The starting design was a nanobody directed at a putative bacterial pterin-4-alpha-carbinolamine dehydratase, and it sat mainly against the target's N-terminal region. All structures and effects described here were computed by comparing modelled interfaces, and none was measured.

Target: MELNQKKCVPCEGGVPKLTAEEIAVLAPKVAAWRVVDHRRLQRRFEFENFVAALAFVNRMADLAEREGHHPDFSVQYSLVDVTIWTHAIGGLSENDFILAAKIDQL

Starting design: QVQLVESGGGLVQAGGSLRLSCAASGSINSNSIYGWYRQAPGKQRELVAAILRRNLIAYADSVKGRFTLSRDNAKNTVYLQMNSLKPEDTAVYYCNVRTRGEYWGQGTQVTVSS

Folding the sequences together gives this model.
């Protein structure tokens, strides 16, 4: 089953975050995203205009609500910077990669 | 507490196959990560393959296409099928489980003769 077909599941505190080696294996599945400090996934999306950027943000928000897993993001006119991580464990979980793969399909 | 028992190691000719088993006992749950690691003499221990949460399976590049990781939930056992073995696969192979804590097996020797 592909990453974008899986569902996010709430991540309890105290469960392990992904190791650098595990992240390196998953990262090619979301190759457009940059792994930062083994703790964050980041990607910049560029759109034709502000309205297109906000439409993307609204689609991403709907997805995040359905998944129960939410990215950080900023909008600067036609640019949307997205950061994904799991706050409960202070790093990356499988949910982060699942959400990134789903955002790639928006 | 989690106890891990590895089996299936041994001596095999290059090109041959082995199947490692890791039977887990004790308290584990769906948030557990199972892994196989290996350590050759003079080298650092390295990840070979892992069953991550959400049924994601991770393989080191050096073993992709040759090794297959699988799990038997009824037996709480993880298997590493190693095909097309090479002398550089010679190492002690360790089963690892990460849950709230981290647990290691005692290791099983795999030796691949040329």
């Amino acid at each position: 089953m592909e990453l974008n077909q899986k569902k996010c599941v709430p991540c309890e505190g105290g469960v392990p975050k992904l190791t650098a080696e595990e992240i390196a294996v998953l990262a090619p599945k979301v190759a457009a995203w940059r792994v930062v400090d083994h703790r964050r996934l980041q990607r910049r999306f560029e759109f034709e205009n502000f309205v297109a950027a906000l439409a993307f943000v609204n689609r991403m928000a709907d997805l995040a609500e359905r998944e129960g897993h939410h990215p950080d993001f900023s909008v600067q006119y036609s640019l949307v910077d997205v950061t994904i991580w799991t706050h409960a464990i202070g790093g990356l979980s499988e949910n982060d990669f699942i959400l990134a793969a789903k955002i790639d399909q928006l | 507490q989690v106890q891990l028992v590895e089996s299936g190691g041994g001596l095999v000719q290059a090109g041959g196959s082995l199947r490692l088993s890791c039977a887990a006992s004790g308290s584990i749950n769906s948030n557990s990560i199972y892994g196989w690691y290996r350590q050759a003499p003079g080298k650092q221990r390295e990840l070979v393959a892992a069953i991550l949460r959400r049924n994601l399976i991770a393989y080191a590049d050096s073993v992709k296409g040759r090794f297959t990781l699988s799990r038997d939930n009824a037996k709480n056992t993880v298997y590493l099928q190693m095909n097309s073995l090479k002398p550089e696969d010679t190492a002690v192979y360790y089963c690892n489980v990460r849950t709230r804590g981290e647990y290691w097996g005692q290791g099983t020797q795999v030796t691949v003769s040329s």

Residues are numbered sequentially along each chain, without an antibody numbering scheme. In the binder's CDR1, N31 and I33 rested against target V15 and P16, respectively. CDR2 made the broadest contact: binder R53, R54 and L56 gathered around target E94, while L52 and A58 faced the helix carrying target E22, V25 and L26. Binder L47, in the framework, met target E21, and R98 in CDR3 formed a salt bridge with target E22. Each candidate was a single substitution in the binder, compared with the working design, the best found up to that point.

The first candidate, T99->D, was predicted to be harmless, though no better. The CDR3 threonine had only grazed target G14, V15 and P16, and aspartate grazed P16 alone. With so little contact, the added charge apparently mattered little, and T99 stayed.

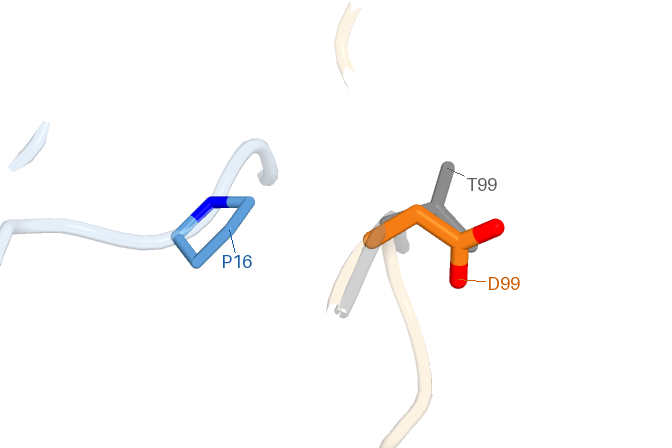
T99->D beside target P16, with the old side chain gray, the new one orange and target residues blue. The close-ups each come from a single predicted structure, whose polar contacts are dashed; the discussion ignores those that don't recur across predictions.

Next door, R98->F was predicted to impair binding severely. Arginine had lain against target P16, hydrogen-bonded to the backbone of K17 and paired with the charge of E22. A phenyl ring can supply neither polar interaction, which may explain why the candidate could not be placed reliably on the target.

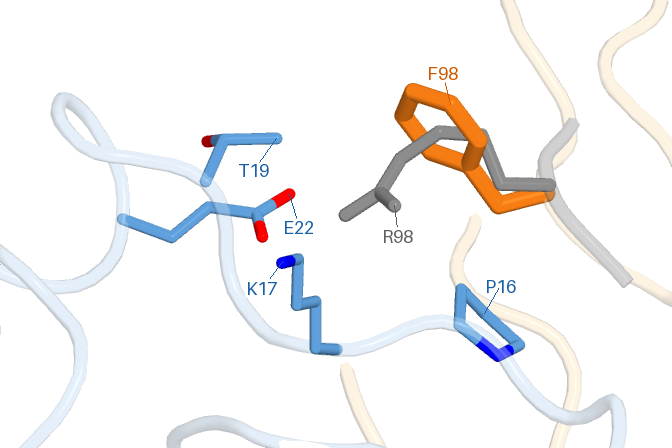
R98->F, overlaid on the earlier pose, with target P16, K17, T19 and E22.

Y59->V in CDR2 was expected to make little difference and was not kept. Both side chains only skimmed target V25. Elsewhere, binder R53 moved its hydrogen bond from the backbone of target P16 to that of P10 and lost its salt bridge with E94, while binder L56 reached target L26, all to no net effect.

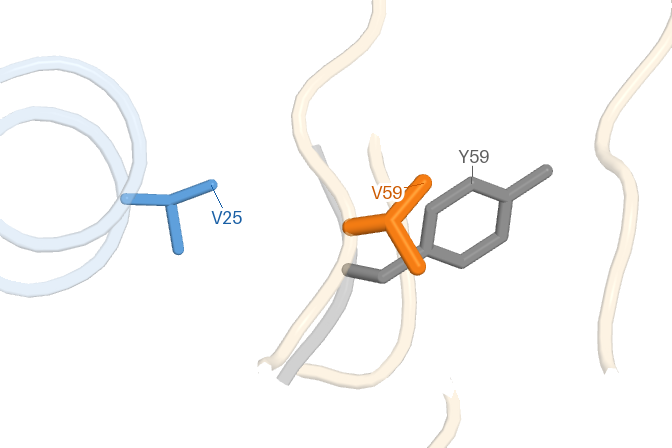
Y59->V near target V25.

R98->T was expected to hurt greatly, and the model gave no dependable arrangement of the complex. Threonine can form hydrogen bonds, but it is short and uncharged, a poor stand-in for an arginine spanning target P16, K17 and E22. Since a large ring and a small polar group both fared badly, the position probably needed arginine's reach and positive charge.

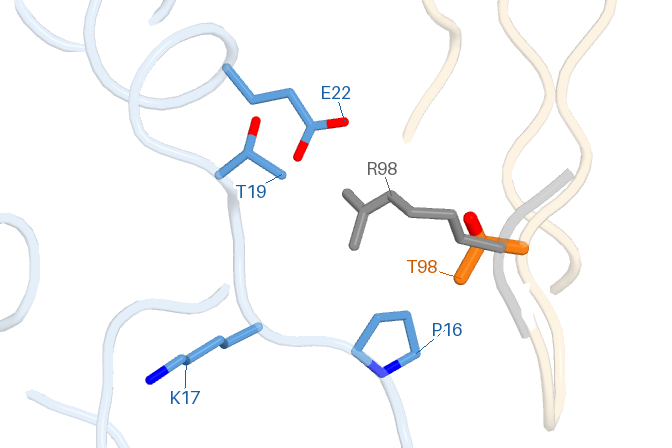
R98->T, overlaid on the earlier pose, with target P16, K17, T19 and E22.

A large loss of binding was predicted for L52->D. Leucine had nestled among target L18, L26, E22 and E94, and with aspartate the binder's position became uncertain. The substitution removed a hydrophobic surface and put a negative charge between two glutamates, and either could have been costly.

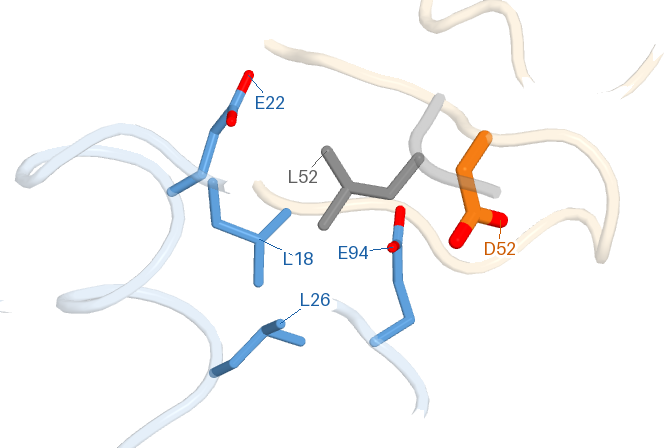
L52->D, overlaid on the earlier pose, with target L18, E22, L26 and E94.

A58->I was predicted to boost binding. Alanine had reached only target V25, whereas isoleucine lay against E22, V25 and L26, probably filling spare room along the helix with nonpolar surface. Its CDR2 neighbours adjusted: L52 gave up contact with target L26 and E94, R53 switched its hydrogen bond from target P16 to P10 and met V15, and R54 bonded to the backbone of target K7. This candidate became the working design.

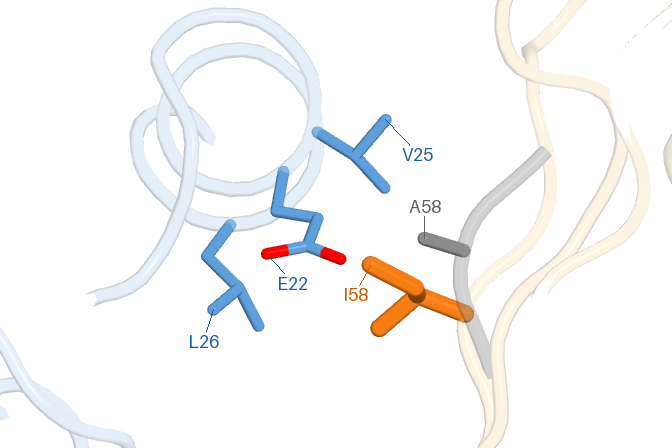
A58->I with target E22, V25 and L26.

With I58 in place, Y59->D was predicted to be neutral. Aspartate, like tyrosine, made only glancing contact with target V25, so even a charge seemed to go unnoticed at this edge of the interface. The working design was unchanged.

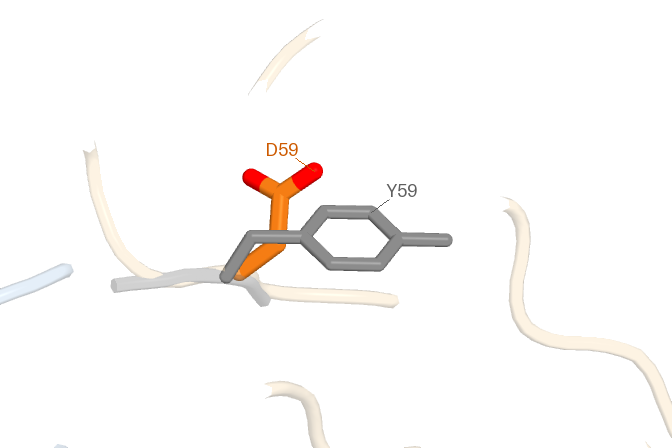
Y59->D, with no target residue close enough to be drawn.

In CDR1, N31->V was predicted to diminish binding. Valine touched target V15 just as asparagine had, so the contacts did not explain the loss. A more hydrophobic side chain was not automatically a better partner for a hydrophobic residue.

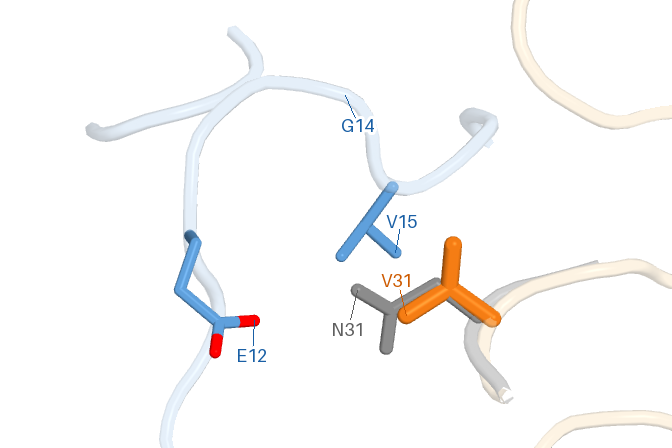
N31->V with target E12, G14 and V15.

The substitution R53->H was expected to hurt. Arginine had hydrogen-bonded to the backbone of target P10, touched V15 and formed a salt bridge with E94. Histidine, shorter and mostly uncharged, kept only the V15 contact. Binder L52 and R54 gained contacts with target E94, and binder K64 was no longer close to the like charge of target K29, but these changes apparently did not compensate.

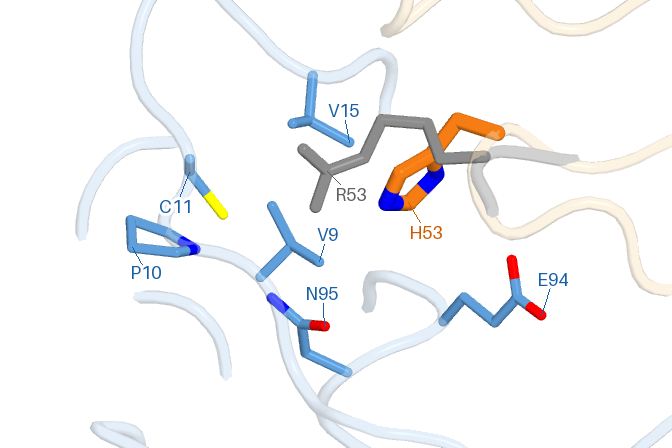
R53->H with target V9, P10, C11, V15, E94 and N95.

L52->F was predicted to be harmless, without offering a gain. Phenylalanine preserved leucine's contacts with target L18 and E22 and added one with E94, while binder R54 lost its hydrogen bond to target K7. The site evidently had room for a larger hydrophobic group, but the working design kept leucine.

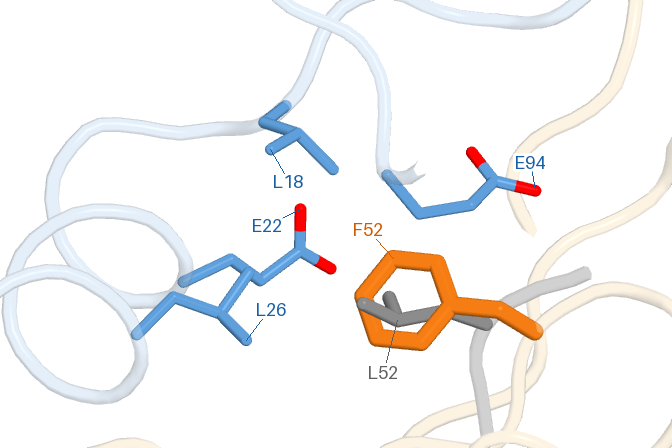
L52->F with target L18, E22, L26 and E94.

For R53->Y, the prediction was impaired binding. Tyrosine lay against target V9, V15 and E94 and hydrogen-bonded to E94 through its own backbone, and binder L52 gained contacts too. Arginine's bond to target P10 and its salt bridge were gone, however, suggesting that extra surface contact could not replace them.

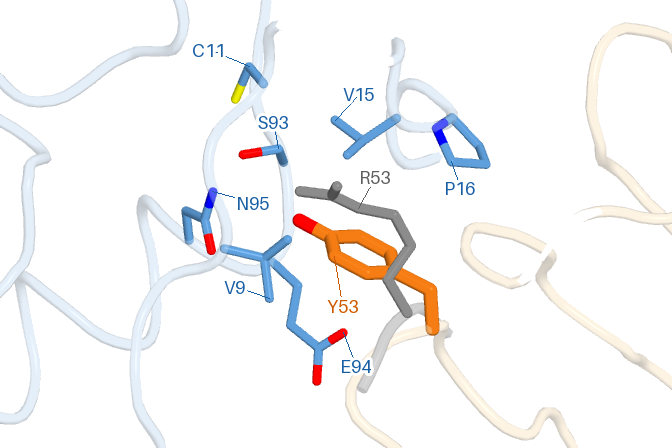
R53->Y with target V9, C11, V15, P16 and E94.

N31->Y was predicted to be harmful. The ring met target V15, as asparagine had, and found no new partner. Binder R53 gained a backbone hydrogen bond to target E94 and binder R54 lost its bond to target K7, an exchange that offered no clear reason for the decline.

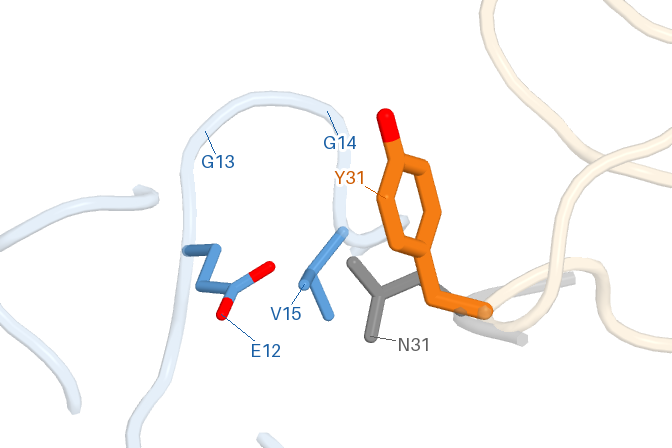
N31->Y with target E12, G13, G14 and V15.

L52->G was expected to hurt badly, leaving the binder without a well-defined placement. Glycine removed the side chain that had met target L18 and E22, and it may also have loosened the loop. Because it introduced no charge, the simplest reading of all three substitutions here was that hydrophobic bulk mattered: leucine and phenylalanine supplied it, whereas aspartate and glycine did not.

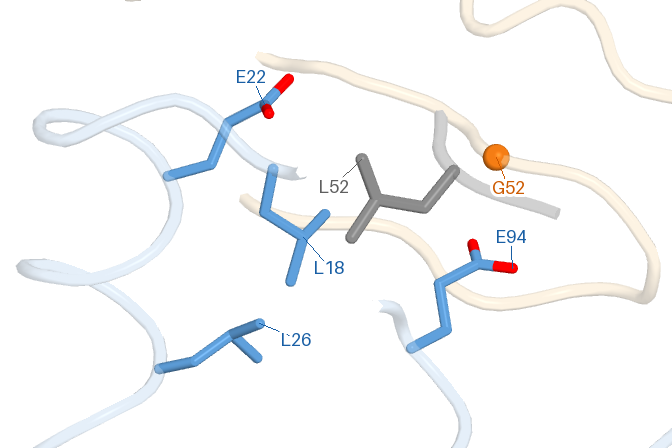
L52->G, overlaid on the earlier pose, with target L18, E22, L26 and E94.

I58->Y was predicted to diminish binding sharply, and no trustworthy complex emerged. Isoleucine had fitted against target E22, V25 and L26, where a long, rigid phenol was probably too much to accommodate. The benefit of growing beyond alanine thus appeared to have a limit of size or shape.

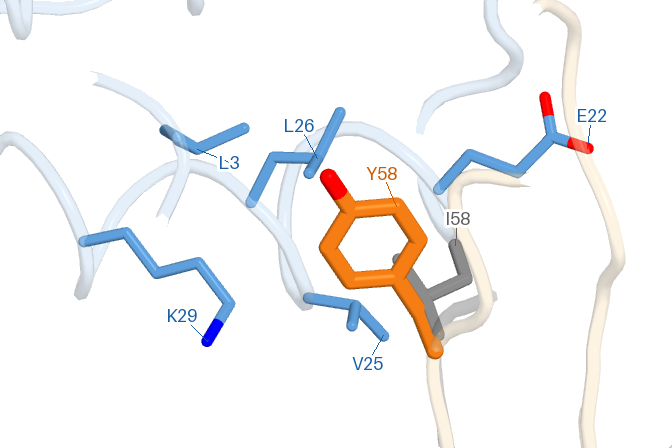
I58->Y, overlaid on the earlier pose, with target L3, E22, V25, L26 and K29.

Y59->T was expected neither to help nor to hurt, and was set aside. Threonine brushed target V25 as lightly as tyrosine had. Aromatic, aliphatic, acidic and small polar residues had now performed alike here, consistent with a side chain that had little part in the interface.

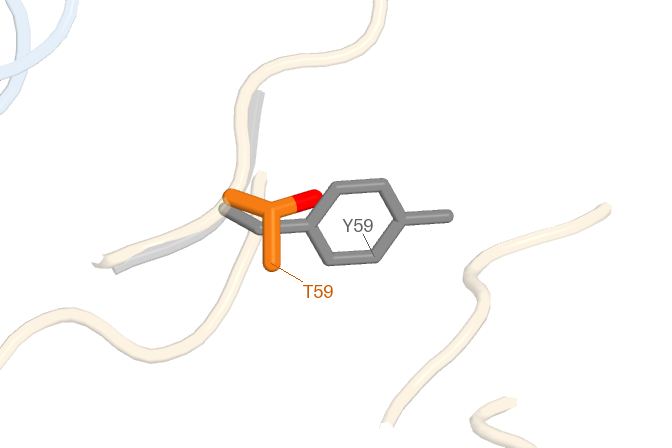
Y59->T, with no target residue close enough to be drawn.

Binding was predicted to be impaired by R53->P. Proline made only faint contact with target E94, although binder L52 and R54 picked up contacts with that residue. Like histidine and tyrosine, it lacked both the hydrogen bond to target P10 and the salt bridge, so their joint loss was the likeliest common cause. These candidates did not separate the two, though Y59->V had tolerated losing the bridge while gaining the P10 bond.

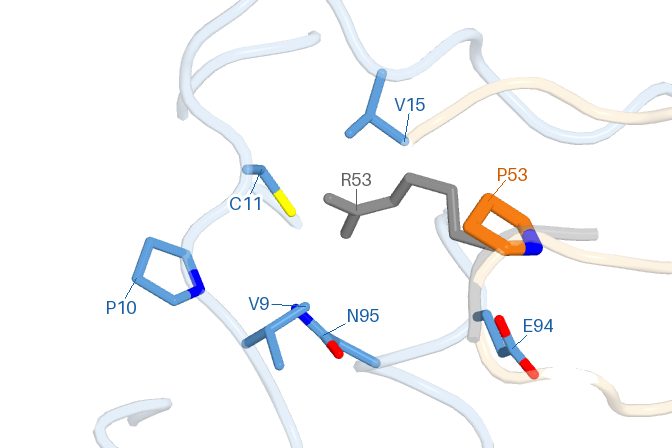
R53->P with target V9, P10, C11, V15, E94 and N95.

R54->G was predicted to improve binding. This CDR2 arginine had touched target K7 and V9 and hydrogen-bonded to the K7 backbone, whereas glycine scarcely reached K6 and V9. Meanwhile, binder N55 gained a backbone hydrogen bond to target K6, and binder L52 regained contact with target E94. Glycine may have let the loop settle more comfortably, and removing a positive charge near two target lysines may also have helped. The candidate became the working design, carrying both I58 and G54.

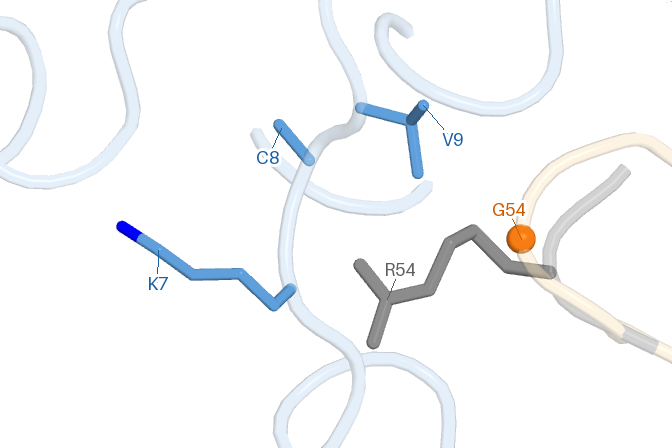
R54->G with target K7, C8 and V9.

Tried on this new background, N31->Y was again predicted to be harmful. Tyrosine and asparagine each touched target V15, and no other contact changed. The preference for asparagine might have reflected the shape or hydration of CDR1, but the contacts left it unexplained.

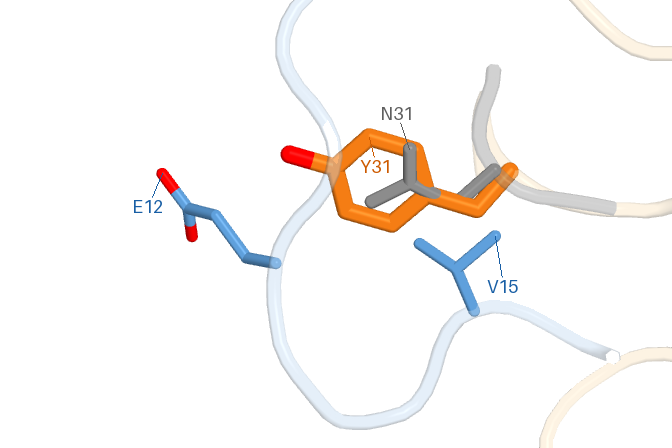
N31->Y with target E12 and V15.

I33->T, also in CDR1, was expected to hurt. Isoleucine had pressed against target P16, while threonine only skimmed P16 and E94, and a new contact between binder L56 and target E94 did not make up the difference. The smaller, more polar side chain probably covered the proline's nonpolar ring less well.

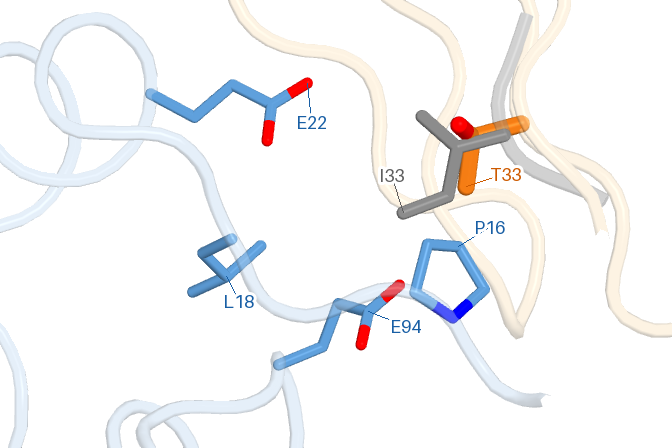
I33->T with target P16, L18, E22 and E94.

The best design overall therefore carried A58->I and R54->G. Its interface was modelled with confidence, and it was predicted to bind far better than the starting design.

Final design: QVQLVESGGGLVQAGGSLRLSCAASGSINSNSIYGWYRQAPGKQRELVAAILRGNLIIYADSVKGRFTLSRDNAKNTVYLQMNSLKPEDTAVYYCNVRTRGEYWGQGTQVTVSS

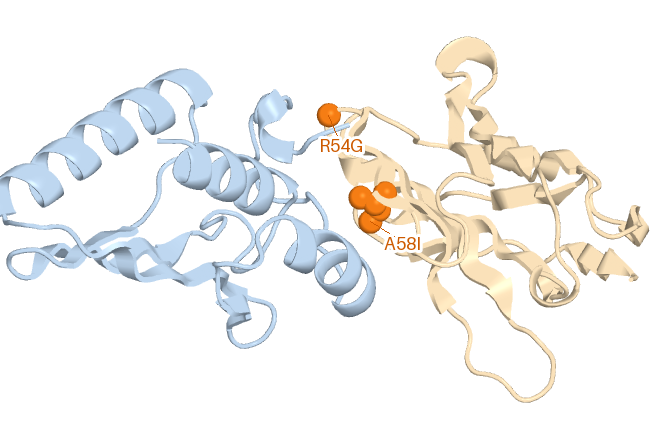
The whole final complex, with the target pale blue, the binder pale orange and the positions that differ from the start as orange spheres.

For this target, the predictions favored a hydrophobic centre flanked by two arginines. Binder R98 paired with target E22 and bonded to the K17 backbone, while binder R53 paired with target E94 and bonded to the P10 backbone. Every replacement tried for either was unfavorable, most severely at 98. Binder position 52 called for a sizeable hydrophobic residue, leucine or phenylalanine, against target L18 and E22, and tolerated neither aspartate nor glycine. At binder position 58, facing target V25 and L26, a medium aliphatic side chain did best, with alanine apparently too small and tyrosine too large.

Around that centre, the predictions favored binder I33 over threonine against target P16, N31 over valine or tyrosine beside target V15, and G54 over arginine near target K6 and K7. Binder positions 59 and 99 were indifferent to the changes tried. Binder L47, N55 and L56 also contacted the target but went untested, as did K64, which remained near the like charge of target K29. The changes to avoid were those that removed either flanking arginine, thinned the hydrophobic contacts or crowded the target's helix.